Substitutions in a minibinder against a Prevotella protein

The target is the secretion system C-terminal sorting domain-containing protein from Prevotella.

Target sequence: MKLRLLVFIGLMTNLLVSAQAQTSSNDVVFLDEQGRVITNNTTVVLNKVEKTTFPFEGNKISGKVYIQNKSDKSQDVSLSYTINDIDEGDVQVCAYGNCTFHSEAGTYEVGSKLFPIGLKKEAVEIDHSYGEFENCTVTLKLTIKESGSQEEKAGPMITVKFDTKATGIAAVASQKGITYDVYNTQGVLLHKQLTSLTNLPKGVYIVKQTGVAYTKKYVIR

Starting binder sequence: GEEERKKQILKDLEEFLEFFKKELEKFKEEAAKVPDESEKLFNRAKFLSDGMRLTMKMIKYIKSQ

In silico complex, binder last:
Amino acid sequence: MKLRLLVFIGLMTNLLVSAQAQTSSNDVVFLDEQGRVITNNTTVVLNKVEKTTFPFEGNKISGKVYIQNKSDKSQDVSLSYTINDIDEGDVQVCAYGNCTFHSEAGTYEVGSKLFPIGLKKEAVEIDHSYGEFENCTVTLKLTIKESGSQEEKAGPMITVKFDTKATGIAAVASQKGITYDVYNTQGVLLHKQLTSLTNLPKGVYIVKQTGVAYTKKYVIR
Amino acid sequence: GEEERKKQILKDLEEFLEFFKKELEKFKEEAAKVPDESEKLFNRAKFLSDGMRLTMKMIKYIKSQ
């Protein structure tokens, strides 16, 4: 009887340690645009392509995911990405108020941010700009550090595949009408989501049409 | 001639690229200081990054001619 009880306690202790390890691996997650958790090691296919015309004809496939701290502790979360393969063009990843872009295979850092306790999500935008050859695969990876700890832990990672032949539709429709963000020549935002350019004072502006990958110099005479 | 005009255009584009790089570095520093305004700073950072990407594409095209 005493020996069987000790074995039972030992087995229960081992199960608890395993459960704690799995819980810590779920402390920070990727979410899709609907707020659903994207399982670790999942491949996400992006197929929402926009034609680009300036400065040259081309294509751009864009997507958005989110990062969320689900734990009961503040987490310092670093984002990196690996361009696994790319036939043409570049990849841009924007997060934490920072954007980076690269045209060659390799691993690149975006930065880190402190995520306090709470369910507020942070956006990660990714796009691939290319001319003719769309093949590109990118792995997004998080590295996690609890506040007050020196130990960094591997967080989740997801793989993004840019593939216009995949099923599933995320077209950017023009159903909401066309809007513009208008900047001065120094890059200062003057108007957001403006529906008409005809009321701008005389001058030179940089205009970004919502949903279009490029900006345009616009002169009001 | 034409080689001098091409050289001047590349010089102008490199100056635009340097301007965008400097402004983006300033935004990274500003974004770290004021997280509650991060959406406005994020949009400007993306605008500058998009400008850099387009400028680099123009430079690459002109050099290939």

All structures and binding effects described here are computed, and it would take experiments to confirm them.

Trial 1. Ser49Phe is predicted to be damaging, so the starting design remains the running best. Ser49, on the binder's second helix, hydrogen-bonds to target Gln92 and rests against target Cys99. With phenylalanine there, the binder cannot be placed reliably on the target. The ring has no hydroxyl to offer, and it is probably too bulky for the space that serine occupies.

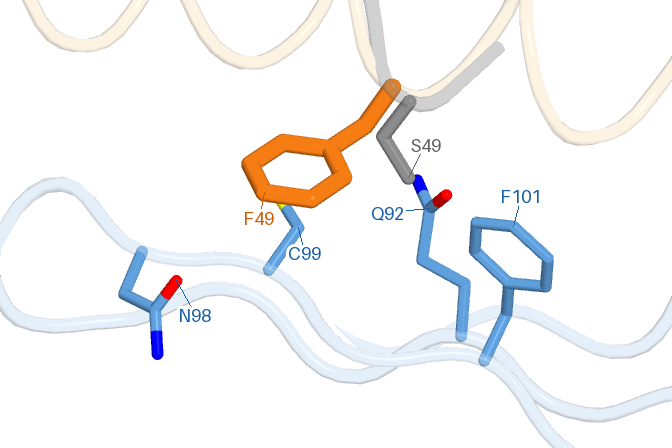
Ser49Phe, with the old side chain in gray, the new one in orange, and target Gln92, Asn98, Cys99 and Phe101 in blue. In every panel, a dashed line is a polar contact in that particular model; a bond that most other predictions lack is treated as absent in the text.

Trial 2. Asp50Val+Leu54Glu ranks far lower than the running best and is dropped. On the second helix, binder Asp50 hydrogen-bonds to target Gln92, while binder Leu54 lies against Phe54 and Pro55 in a target loop. The variant has no dependable bound structure. Losing a polar partner could be responsible, as could bringing a charge up to a nonpolar patch, but we cannot separate the two substitutions.

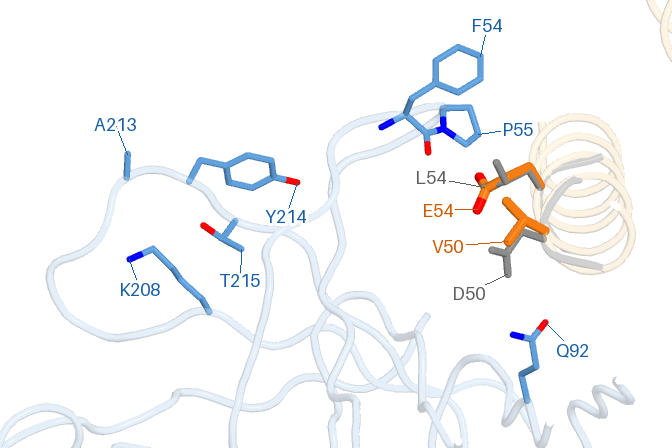
Asp50Val+Leu54Glu, with target residues including Phe54, Pro55 and Gln92.

Trial 3. Glu39Gln is predicted to be tolerated, with no gain over the running best, and we leave it behind. Neither side chain makes a lasting contact with the target from this spot early in the second helix, which may be why removing the charge matters so little.

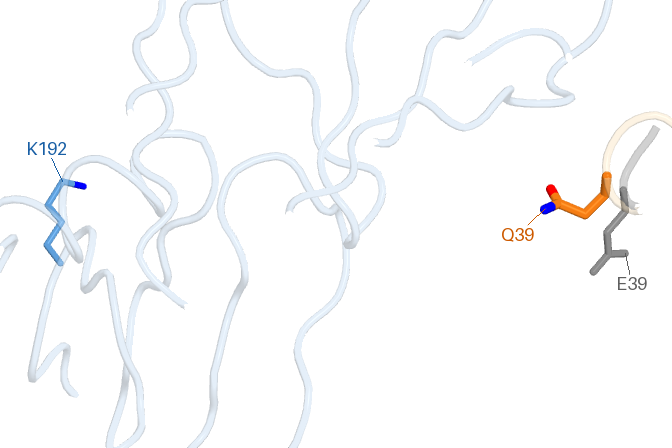
Glu39Gln, shown with target Lys192.

Trial 4. Ala45Met+Phe47Met ranks about level with the running best and is not kept. Both positions are on the second helix. Binder Ala45 only grazes target Gly97 and Cys99, whereas the longer methionine settles against both and against Asn98. Position 47 has no steady partner before or after. The binder also shifts: its Leu54 reaches target Phe56, but its Asp50 loses the hydrogen bond to target Gln92 and its Met58 leaves target Pro55. These gains and losses may simply cancel.

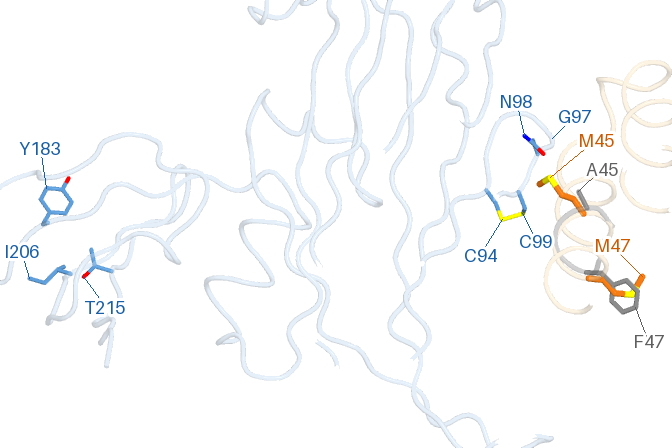
Ala45Met+Phe47Met, with target residues including Cys94, Gly97, Asn98 and Cys99.

Trial 5. Lys28His+Ala45His is expected to hurt, and the running best stands. Beforehand, Lys28 on the binder's first helix leans on target Asn98, and binder Ala45 sits at the edge of the same patch. Afterward, the binding geometry is uncertain. Rigid histidine rings may fit this surface less easily than flexible lysine or methionine, though either substitution could account for the loss.

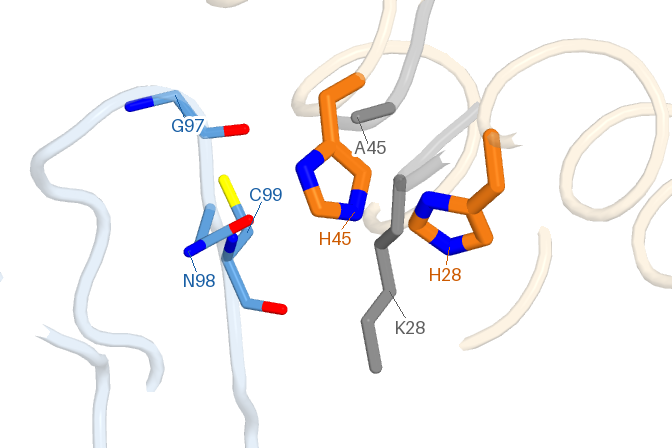
Lys28His+Ala45His, shown with target Gly97, Asn98 and Cys99.

Trial 6. Glu37Val is predicted to be advantageous and gives us a new running best. In the loop between the binder's helices, Glu37 has no stable hold on the target, but valine nestles against target Tyr96 and Gly97. A small nonpolar side chain plausibly suits that surface better than a carboxylate, which prefers water. Elsewhere, binder Lys57 gains contact with target Phe56. The improvement comes even though like charges draw together, binder Asp36 near target Glu122 and binder Asp50 near target Asp127.

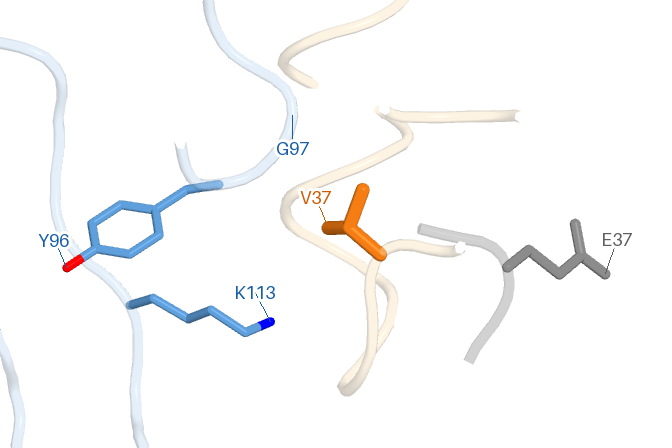
Glu37Val, with the old binder laid onto the new pose beside target Tyr96, Gly97 and Lys113.

Trial 7. For Asp36Gln, next door in the loop, the predicted effect is positive, and we carry it forward with Val37. Binder Asp36 forms a salt bridge with target Lys120 but also sits close to the negative target Glu122. Neutral glutamine gives up the bridge and hydrogen-bonds to Glu122 and to the backbone of target Lys121. The binder's backbone gains hydrogen bonds too, from Val34 to target Lys113 and from Val37 to target Glu122, while some packing on target Gly97 and Ala95 is lost. Relieving the repulsion seems to let the loop settle against this patch of mixed charge.

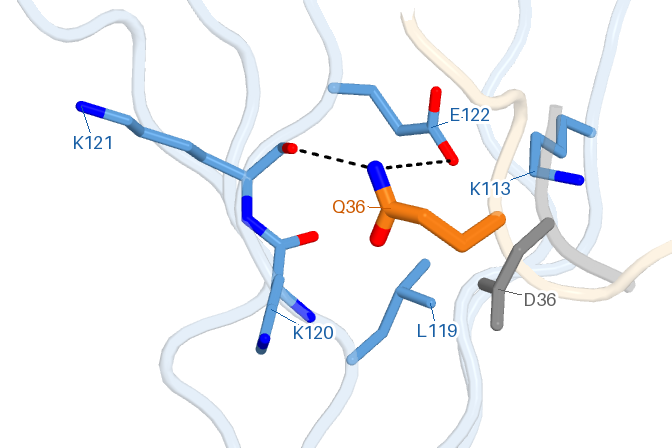
Asp36Gln, shown with target Lys113, Lys120, Lys121 and Glu122.

Trial 8. Phe42Lys ranks lower than the running best and is set aside. From the second helix, binder Phe42 covers target Cys94, Ala123 and Glu125; lysine exchanges that packing for a salt bridge to target Glu122. Binder Lys46 gains contact with target Cys99, and binder Lys57 hydrogen-bonds to target Ser129. However, binder Lys28, Gln36 and Val37 lose their respective contacts with target Asn98, Lys121 and Tyr96. In this design, the new interactions apparently fail to repay the losses.

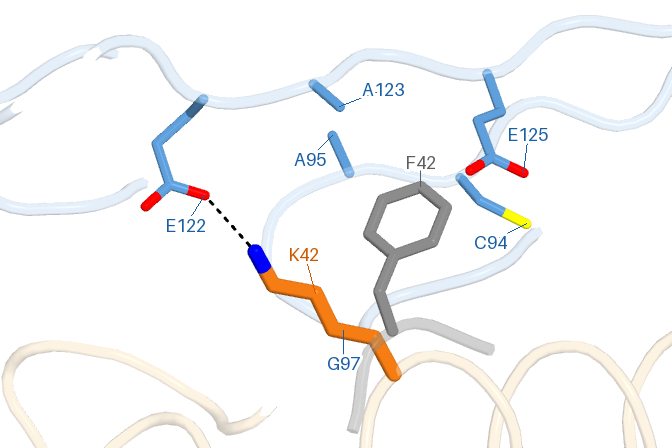
Phe42Lys, shown with target Cys94, Glu122, Ala123 and Glu125.

Trial 9. Phe20Leu+Leu54Gly is expected to help, and both substitutions enter the running best. Position 20, on the first helix, has no persistent target contact with either side chain. Binder Leu54 rests on target Pro55 and Phe56, whereas glycine only brushes target Phe54 and Pro55. Meanwhile, binder Lys57 gains packing on Pro55 and a hydrogen bond to target Ser129, and binder Val37 regains target Gly97. Removing bulk may let the helix seat better, but an effect of Leu20 within the binder is also possible.

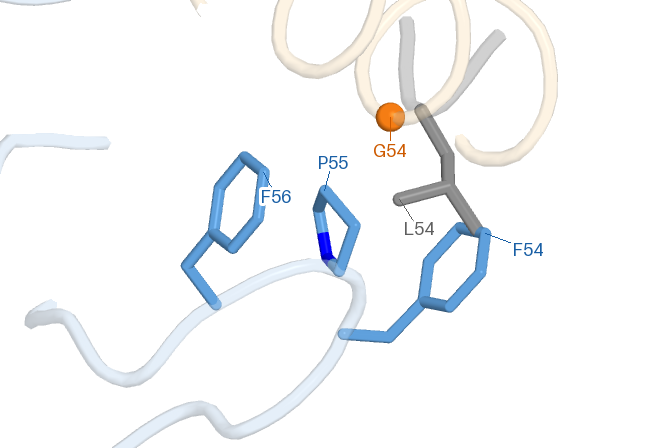
Leu54Gly, shown with target Phe54, Pro55 and Phe56.

Trial 10. Arg53Met is predicted to be severely damaging, so we keep arginine. From the second helix, binder Arg53 forms salt bridges with target Asp90 and Asp127 and lies against target Gln92 and Phe101. The methionine variant yields no trustworthy complex. Methionine is long and can pack, but it cannot pair with carboxylates, which suggests that the charged tip of arginine matters.

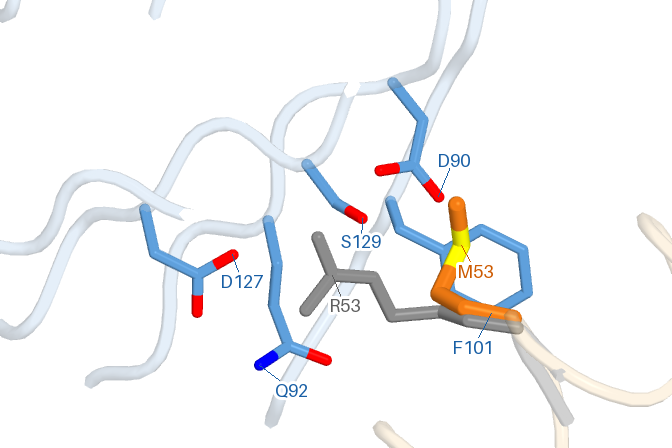
Arg53Met, with the variant laid onto the earlier pose beside target Asp90, Gln92, Phe101 and Asp127.

Trial 11. The predicted effect of Ala31Ser is neutral, and the running best is unchanged. Binder Ala31, on the first helix, skims target Tyr96, Gly97 and Lys113. Serine makes firmer contact with Gly97, but that small addition appears to count for little.

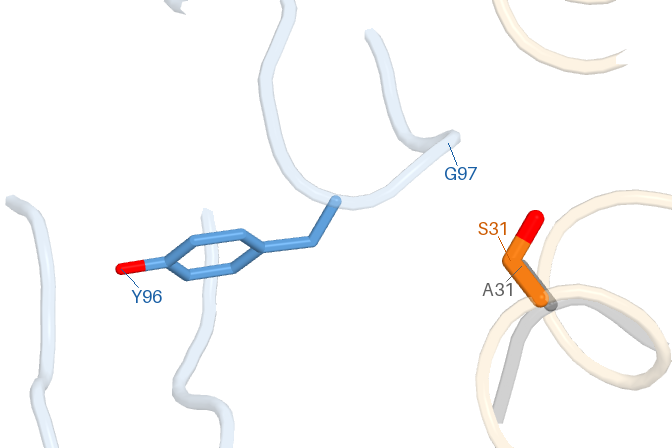
Ala31Ser, shown with target Tyr96 and Gly97.

Trial 12. Phe42Lys, now tried in the design carrying Leu20 and Gly54, is predicted to be tolerated, though it is not adopted. Again, packing on target Cys94, Ala123 and Glu125 gives way to a salt bridge with target Glu122. Binder Gln36 loses its contacts with target Lys120 and Lys121, and binder Val37 leaves target Gly97. Unlike in trial 8, the contacts with target Asn98 and Tyr96 are not lost, which may explain the milder result. The cost of a substitution can depend on the rest of the design.

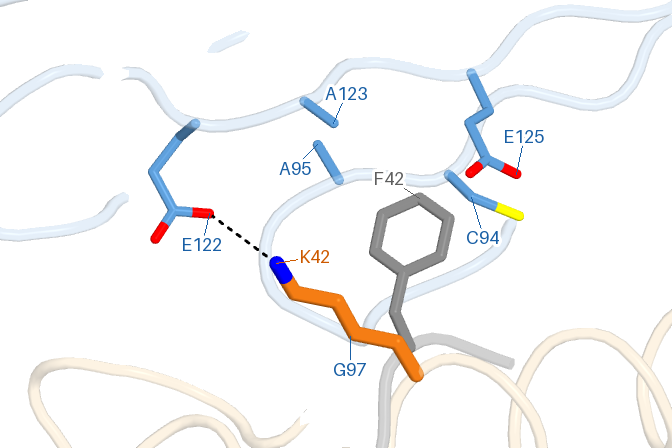
Phe42Lys, shown with target Cys94, Gly97, Glu122, Ala123 and Glu125.

Trial 13. Asn43Asp ranks about the same as the running best, and asparagine stays. Neither residue engages the target steadily from this second-helix position, so the added negative charge presumably has little to act on.

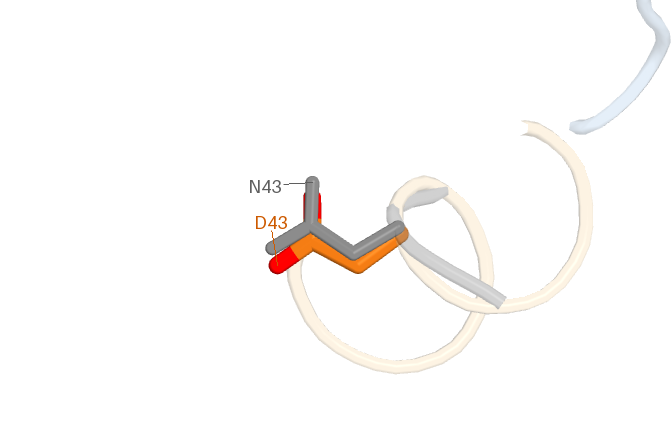
Asn43Asp, with no target residue close enough to be drawn.

Trial 14. For Arg53His, the predicted effect is strongly negative, and the running best holds. As with methionine, no reliable bound arrangement emerges. Histidine is polar, but it is shorter than arginine and mostly uncharged at neutral pH. Both replacements point to a need for reach and positive charge together to engage target Asp90 and Asp127.

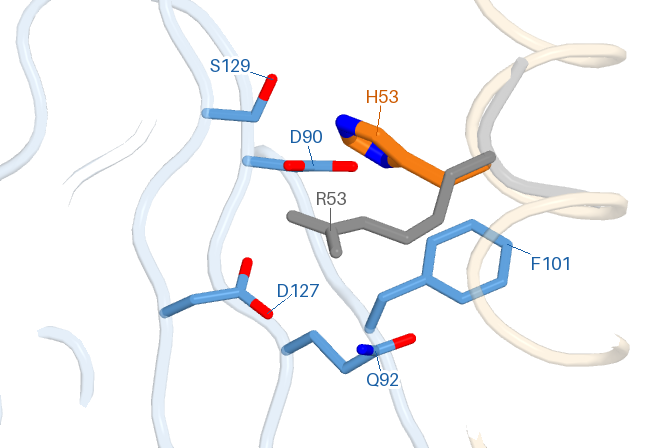
Arg53His, with the variant laid onto the earlier pose beside target Asp90, Gln92, Phe101 and Asp127.

Trial 15. Phe27Val ranks higher and becomes the running best. At this first-helix position, both side chains make only glancing contact with target Gly97. The changes lie elsewhere: binder Val37 trades target Gly97 for packing on target Lys113 and Glu122, and binder Lys46 comes near the like-charged target Lys60. The smaller residue may let the loop adjust, but its own contacts do not explain the gain.

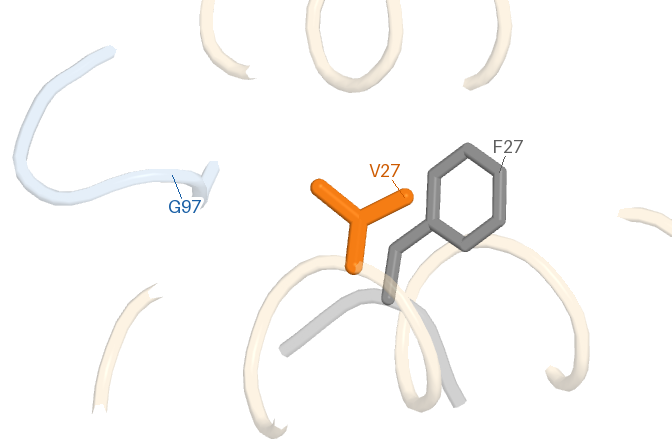
Phe27Val, shown with target Gly97.

The best design overall carries Phe20Leu+Phe27Val+Asp36Gln+Glu37Val+Leu54Gly. It ranks far higher than the start, and its interface is predicted with confidence.

Final binder sequence: GEEERKKQILKDLEEFLEFLKKELEKVKEEAAKVPQVSEKLFNRAKFLSDGMRGTMKMIKYIKSQ

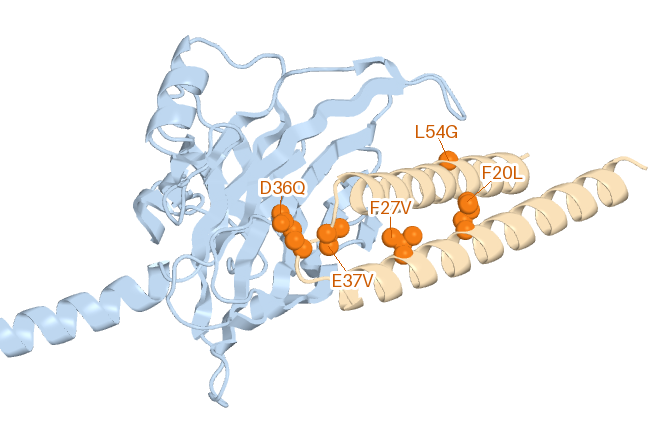
The whole final complex, with the target in pale blue, the binder in pale orange, and the side chains that differ from the start as orange spheres.

So what does this target want from a binder? The predictions favor an interface built on the second helix, with Arg53 reaching target Asp90 and Asp127, and small, polar Ser49 and Asp50 hydrogen-bonding to target Gln92. Binder Phe42 supplies aromatic packing, for which lysine is at best an even trade. Other contacts appear in the model but are not tested by substitution: binder Met52 and Met56 on target Phe101, binder Met58 and Tyr61 on the target loop from Phe54 to Phe56, and binder Lys46 and Lys57 with target Glu125 and Ser129, respectively.

In the binder's loop, the predictions favor neutral residues over acidic ones: a hydrogen-bonding glutamine at 36 and a small nonpolar valine at 37. They also favor less bulk at 27, and at 20 and 54 when changed together. They weigh against replacing Arg53, putting a large ring at 49, and the pairs Asp50Val+Leu54Glu and Lys28His+Ala45His, while the charge changes tried at 39 and 43 make little predicted difference.